Mutations in a minibinder against a Bacteroidales HTH marR-type domain-containing protein

Target, HTH marR-type domain-containing protein: MEPFCKIRDFYRAITDFETRFEKRYGLCLNEGMLLCCLRQEPRLSSGDIAKLLGLTHSNTSKVIRSVEKKGLIERILGDDDKRQMYFSLTQEGERCLKELECCDVEIPDVLKKIL

Starting binder: SMSVKNIQFTLMFLVDLLAKQGYSRVKLIRKLIAYLEQMDDEDAKKIVKFLRRKLAKVEAEEEEEDD

In silico complex, binder last:
Amino acid sequence: MEPFCKIRDFYRAITDFETRFEKRYGLCLNEGMLLCCLRQEPRLSSGDIAKLLGLTHSNTSKVIRSVEKKGLIERILGDDDKRQMYFSLTQEGERCLKELECCDVEIPDVLKKIL
Amino acid sequence: SMSVKNIQFTLMFLVDLLAKQGYSRVKLIRKLIAYLEQMDDEDAKKIVKFLRRKLAKVEAEEEEEDD
Repeated sequence: MEPFCKIRDFYRAITDFETRFEKRYGLCLNEGMLLCCLRQEPRLSSGDIAKLLGLTHSNTSKVIRSVEKKGLIERILGDDDKRQMYFSLTQEGERCLKELECCDVEIPDVLKKIL
Repeated sequence: SMSVKNIQFTLMFLVDLLAKQGYSRVKLIRKLIAYLEQMDDEDAKKIVKFLRRKLAKVEAEEEEEDD
């Protein structure tokens, strides 16, 4: 196989993984990362999430709303300041994250050979 | 036509996923760099540059966290 074809196969494998991930879990990759962050840190504000994901506040709000609509996270009011909103995993969010962490999504063969 | 930025993000997502299973982020990133450096491709050069920046940050974080 020509080197030009090998790099195209590599890029295609990455795109296929992203597509399979979205089809299997109904999540984009940013949404999956949000769930991972909330397992490690039980309660995070939207500002915390933006820092952890490296996203703008606007993009963070979109990701949060999308995951919330899917029932994977829930809003929690702060004990000290009711204007301070935190987010936490629901039971369904915990279940979804468990499936992600068990490597249910197949890693592309090209990446398996590299790694 | 896939965006280089999407490839960069997806690769780091895979690295982080494997790291949660016990793999070394440093070793994974170095293997990706070594593979892509062999390619004579402009997008691959951009991805390698991105991965080198990430490698430097991960190495600095591990030194501070003492993981």

All structures and binding outcomes described here are computational predictions, and none has been measured.

1. The first trial introduces p.Leu14Phe/p.Lys31Thr into the starting binder, the initial parent sequence. Binder Leu14 contacts target Phe17, while binder Lys31 lies against target Ile114 and Leu115 and hydrogen-bonds to the latter's backbone. The pair is predicted to weaken binding and is dropped. The variant cannot be placed reliably on the target, so neither mutation can be singled out.

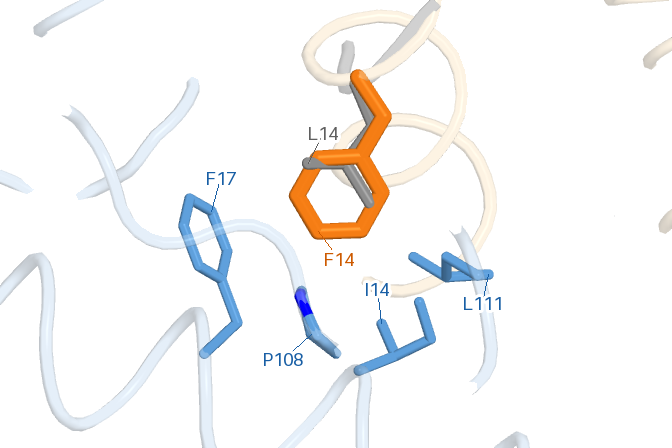
The p.Leu14Phe site, with the old side chain gray, the new one orange, and target Ile14, Phe17, Pro108 and Leu111 blue. Only one of the repeated predictions is pictured each time, with dashes for its possible hydrogen bonds; a bond that most other predictions lack is treated as absent in the text.

2. The mutation p.Leu14Ala shortens the same helix 1 leucine, which touches target Phe17. With this change, the complex is expected to form less readily, and leucine stays. Ala14 meets target Ile107 instead, and binder Thr10 and Phe13 lose target Leu29, although other contacts appear. Alanine is probably too small to fill the space beside target Phe17.

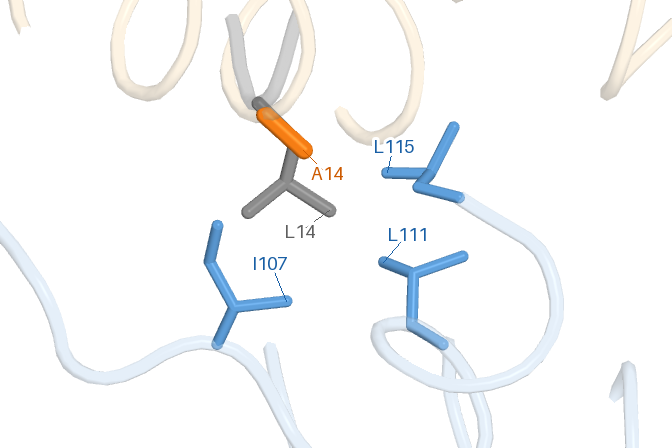
The p.Leu14Ala site near target Ile107, Leu111 and Leu115, with the old binder laid onto the new pose.

3. In helix 1, p.Gln21Met replaces a glutamine that grazes target Cys103. Computationally, this binder compares unfavorably with the parent sequence and is set aside. Met21 finds no lasting partner, although binder Tyr23 and Tyr35 gain target Leu115 and Val110, respectively. The position may suit a polar side chain better.

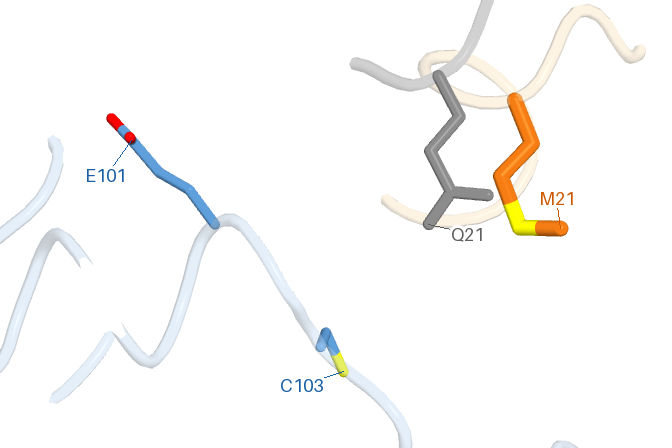
The p.Gln21Met site with target Glu101 and Cys103.

4. In helix 2, p.Tyr35Ile removes a ring that rests against target Phe10 and Ile114. The mutation has little effect on predicted binding and is not kept. Ile35 retains target Ile114 and exchanges Phe10 for Phe4, suggesting that another hydrophobic residue can serve here. Elsewhere, binder Ser3 hydrogen-bonds to the backbone of target Gly54, and binder Asn6 to target Asn30 and the Leu53 backbone. Binder Thr10 and Phe13 lose target Ile14 and Phe17, respectively.

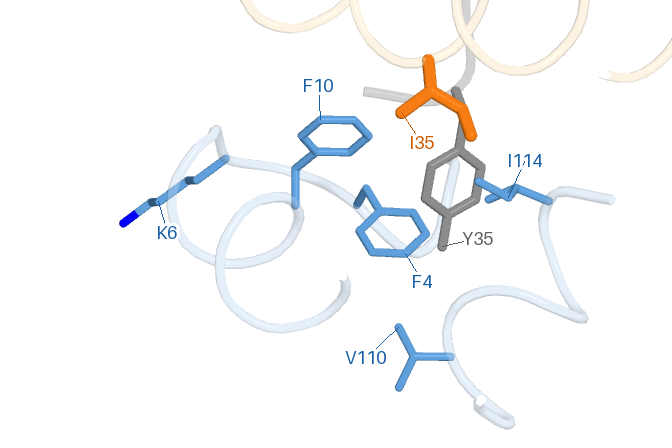
The p.Tyr35Ile site with target Phe4, Lys6, Phe10, Val110 and Ile114.

5. The loop mutation p.Asp41Leu replaces an aspartate hydrogen-bonded to target Tyr11. The complex is expected to form about as readily, so the parent sequence stands. Leu41 contacts target Pro3 and Ile7, and the gains and losses seen elsewhere in trial 4 recur. New nonpolar contact may offset the lost hydrogen bond.

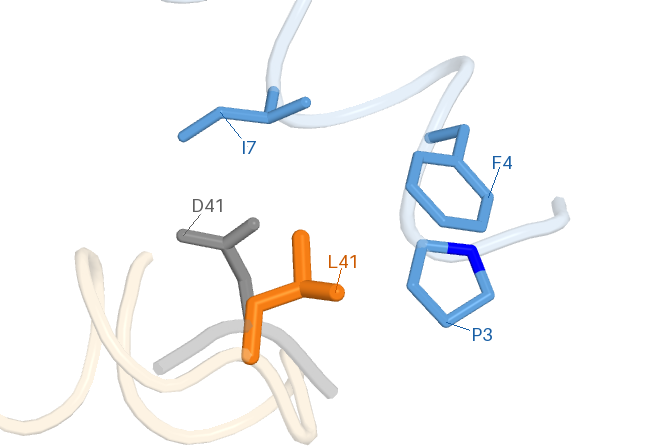
The p.Asp41Leu site near target Pro3, Phe4 and Ile7, with the old binder laid onto the new pose.

6. Near the binder's C terminus, p.Asp66Ala changes a loop residue with no stable target contact. In the model, the variant binds comparably to the parent sequence and is not retained. Ala66 also stays clear of the target, which probably explains the result.

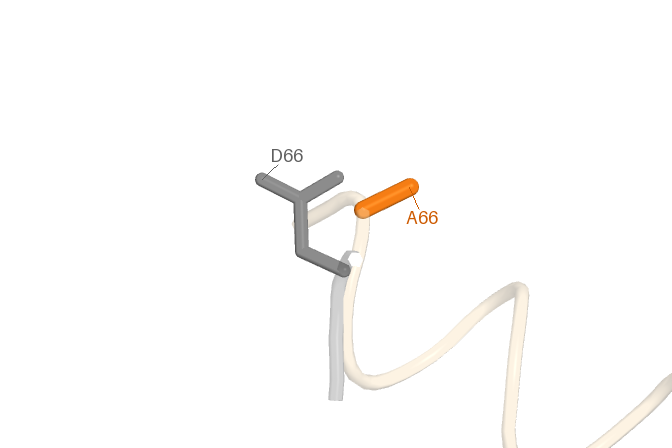
The p.Asp66Ala site, with the old binder laid onto the new pose and no target residue nearby.

7. The pair p.Leu11Asp/p.Leu18Val alters two helix 1 leucines, the first touching target Phe10 and Ile14 and the second target Ile107. It greatly weakens predicted binding and is discarded. No dependable model of the complex emerges. Burying a carboxylate against hydrophobic residues is a plausible cause, but the shorter Val18 may contribute.

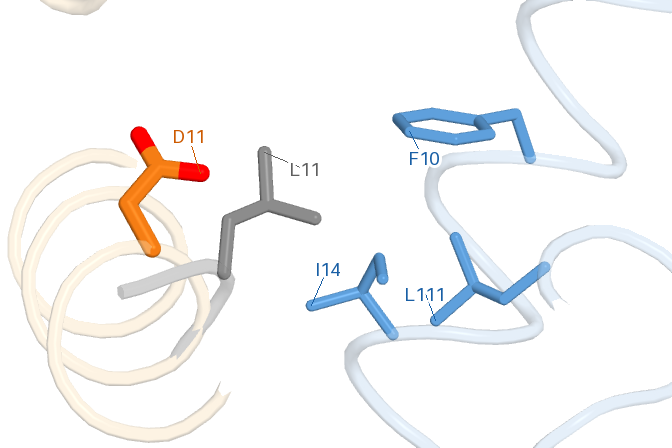
The p.Leu11Asp site near target Phe10, Ile14 and Leu111, with the variant laid onto the earlier design's pose.

8. The mutation p.Met39Ile changes a loop residue lying against target Ile7. The complex is predicted to form more readily, and this variant becomes the parent sequence. Ile39 contacts both Lys6 and Ile7 of the target. The changes at binder Ser3, Asn6, Thr10 and Phe13 reappear, but they bring no net gain in trials 4 and 5. The fit of the branched, less flexible side chain is therefore the likelier explanation.

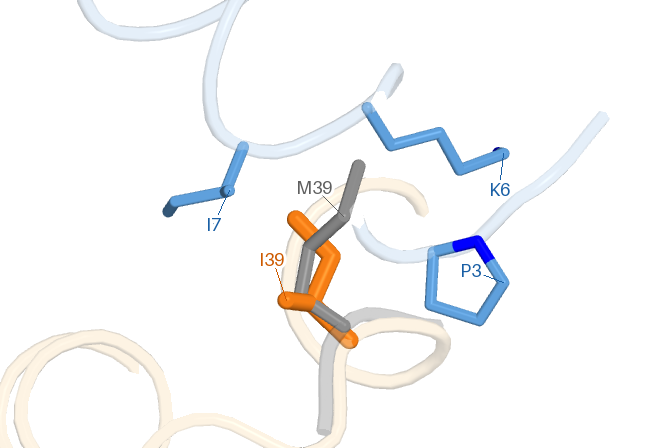
The p.Met39Ile site near target Pro3, Lys6 and Ile7, with the old binder laid onto the new pose.

9. In helix 1, p.Phe9Ala removes a ring that touches target Met33, Cys37 and Leu53. Computationally, this binder compares favorably with the parent sequence and replaces it. Ala9 keeps only target Leu53, and contact with target Gly54 passes from binder Lys5 to Asn6. The contacts alone do not explain the gain. Alanine may relieve crowding or stabilize the helix.

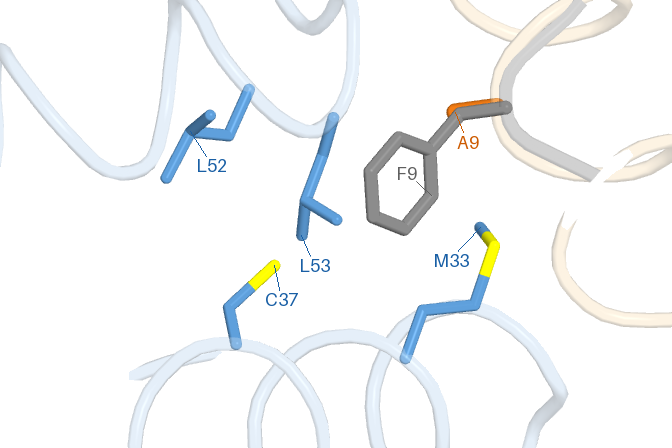
The p.Phe9Ala site with target Met33, Cys37, Leu52 and Leu53.

10. The mutation p.Gln21Ser shortens a glutamine that now touches target Asp104 and hydrogen-bonds to the Cys103 backbone. It leaves predicted binding essentially unchanged and is not adopted. Ser21 only brushes target Cys103, Asp104 and Val105. Together with trial 3, this suggests that polarity matters more here than that particular hydrogen bond.

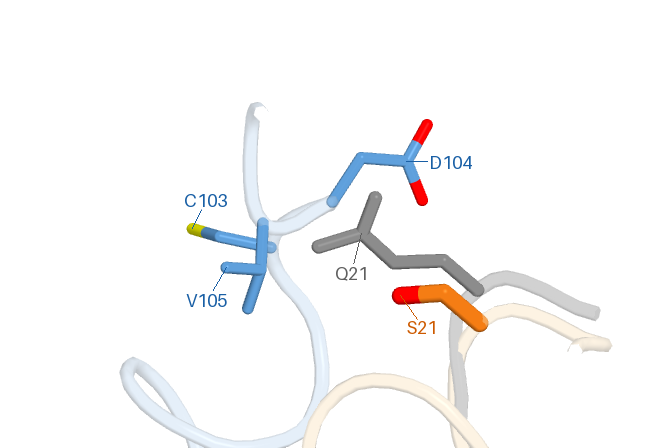
The p.Gln21Ser site with target Cys103, Asp104 and Val105.

11. In helix 1, p.Thr10Lys/p.Leu14Ile replaces a threonine touching target Leu29 and a leucine touching target Phe17 and Leu111. The complex is expected to form more readily, and both mutations are carried forward. Lys10 lies along target Glu18, Leu29 and Met33 and forms a salt bridge with Glu18, while Ile14 contacts target Phe17 and Leu29. Lysine seems suited to this mixed surface, offering a nonpolar stem and a charged tip, but this trial does not separate the two mutations.

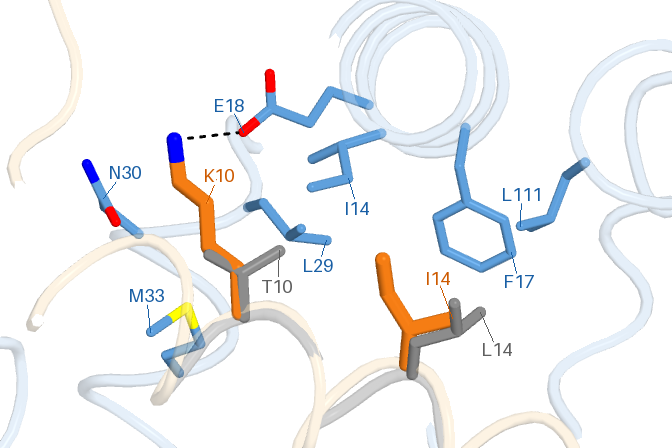
The p.Thr10Lys/p.Leu14Ile sites with target residues including Phe17, Glu18, Leu29, Met33 and Leu111.

12. The reversion p.Lys10Thr removes the lysine spanning target Glu18, Leu29 and Met33 while keeping binder Ile14. In the model, the variant binds less favorably than the parent sequence, so lysine remains. Thr10 touches only target Met33, the salt bridge disappears, and binder Ile14 loses target Leu29. This isolates a benefit of Lys10, probably from both charge pairing and reach.

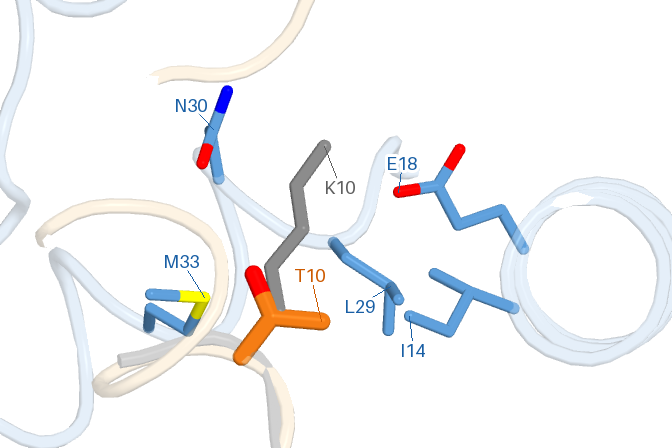
The p.Lys10Thr site with target Ile14, Glu18, Leu29, Asn30 and Met33.

13. In helix 3, p.Lys54Gln replaces a lysine with no persistent partner on the target. It has no appreciable effect on predicted binding and is not kept. Gln54 is similarly unengaged, consistent with a position outside the interface.

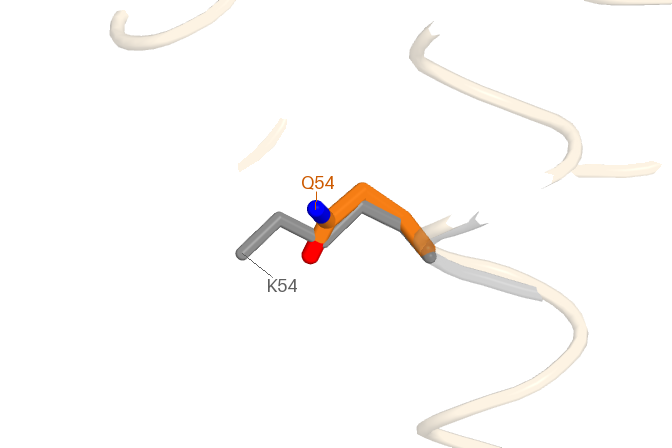
The p.Lys54Gln site, with no target residue close enough to draw.

14. The pair p.Leu11Arg/p.Leu36Tyr changes leucines in helices 1 and 2. Both touch target Phe10, and the first also meets target Ile14. The complex is predicted to form far less readily, and the pair is rejected. Both new residues still reach target Phe10, but Arg11 loses target Ile14, and binder Ile14 and Tyr23 lose target Leu29 and Ile107, respectively, despite gains elsewhere. As in trial 7, a charge at binder position 11 is the suspected cause, though neither trial tests it alone.

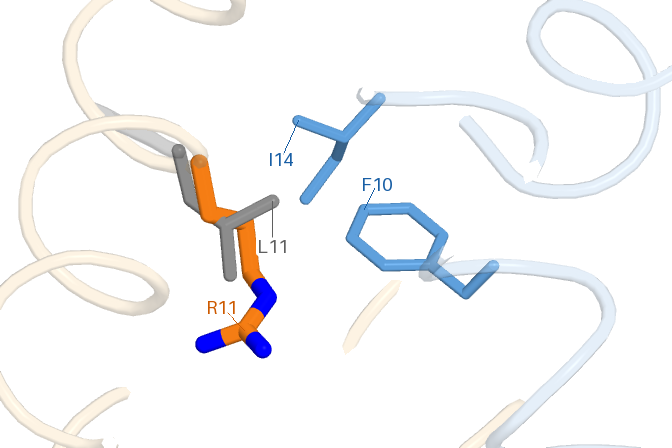
The p.Leu11Arg site with target Phe10 and Ile14.

15. The pair p.Tyr23Glu/p.Tyr35Met removes two binder tyrosines. Tyr23, in a loop, contacts target Ile107, while Tyr35 now touches target Lys6, Phe10 and Ile114 and hydrogen-bonds to the Lys6 backbone. Computationally, the variant compares unfavorably with the parent sequence and is dropped. Glu23 makes no lasting contact, and Met35 meets target Phe4, Phe10 and Ile114. The hydrogen bonds from binder Tyr35 and Gln38 to target Lys6 are lost. Tolerance of Ile35 in trial 4 points toward Glu23 as the cause, but the parent sequence has since changed, so either mutation may be responsible.

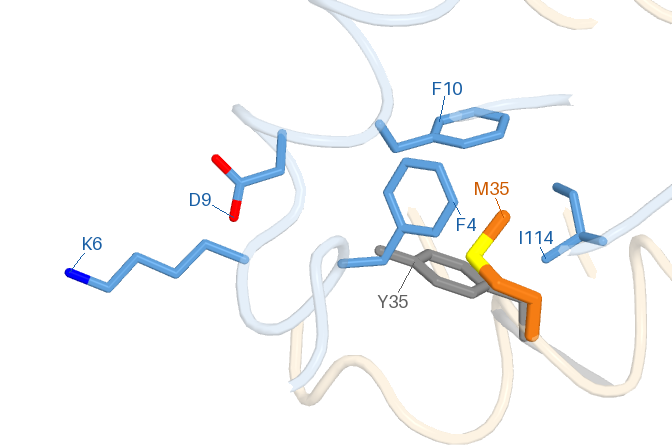
The p.Tyr35Met site with target Phe4, Lys6, Asp9, Phe10 and Ile114.

16. In helix 1, p.Lys20Asn replaces a lysine resting against target Glu101. It has little effect on predicted binding, and the parent sequence is retained. Asn20 hydrogen-bonds to the backbone of that glutamate, while binder Lys10 loses its packing against target Glu18. The two changes may roughly cancel.

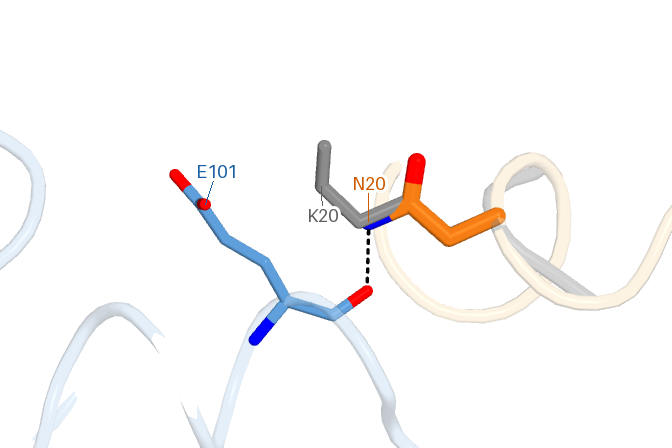
The p.Lys20Asn site with target Glu101.

The best design overall carries p.Phe9Ala/p.Thr10Lys/p.Leu14Ile/p.Met39Ile. It is predicted to bind far better than the starting binder, and its interface is modelled with confidence.

Final binder: SMSVKNIQAKLMFIVDLLAKQGYSRVKLIRKLIAYLEQIDDEDAKKIVKFLRRKLAKVEAEEEEEDD

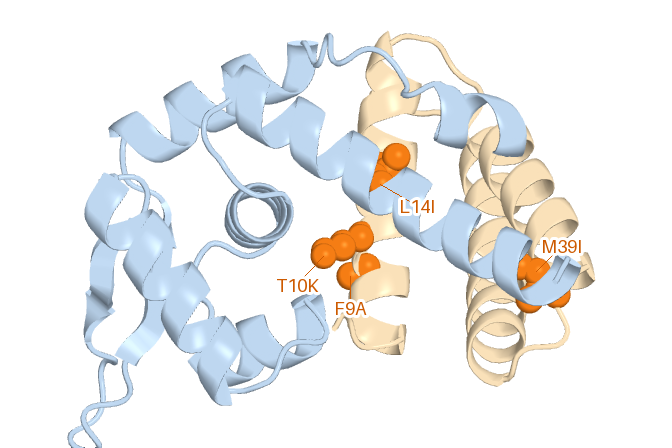
The whole final complex, with the target pale blue, the binder pale orange and the side chains that differ from the start as orange spheres.

The predictions favor a hydrophobic binder face with polar partners along its edge. On helix 1, Ile7 and Leu11 cover target Phe10, Tyr11 and Ile14, while binder Phe13, Ile14 and Leu17 cover target Phe17, Phe21 and Leu29. Binder Leu18 and Tyr23 meet target Ile107, and helix 2 sets Leu28, Lys31, Leu32, Tyr35 and Leu36 against the surface formed by target Phe10, Ile114 and Leu115. Binder Ser3, Asn6, Gln21 and Gln38 add hydrogen bonds.

The favored binder side chains are a small one at position 9, a lysine at 10 to pair with target Glu18, a medium aliphatic one at 14, a polar one at 21 and isoleucine at 39. The substitutions tried at 20, 41, 54 and 66 make little predicted difference. The predictions argue against alanine at 14 and methionine at 21 and, on the less direct evidence of paired mutations, against a charge at 11 or the loss of both Tyr23 and Tyr35.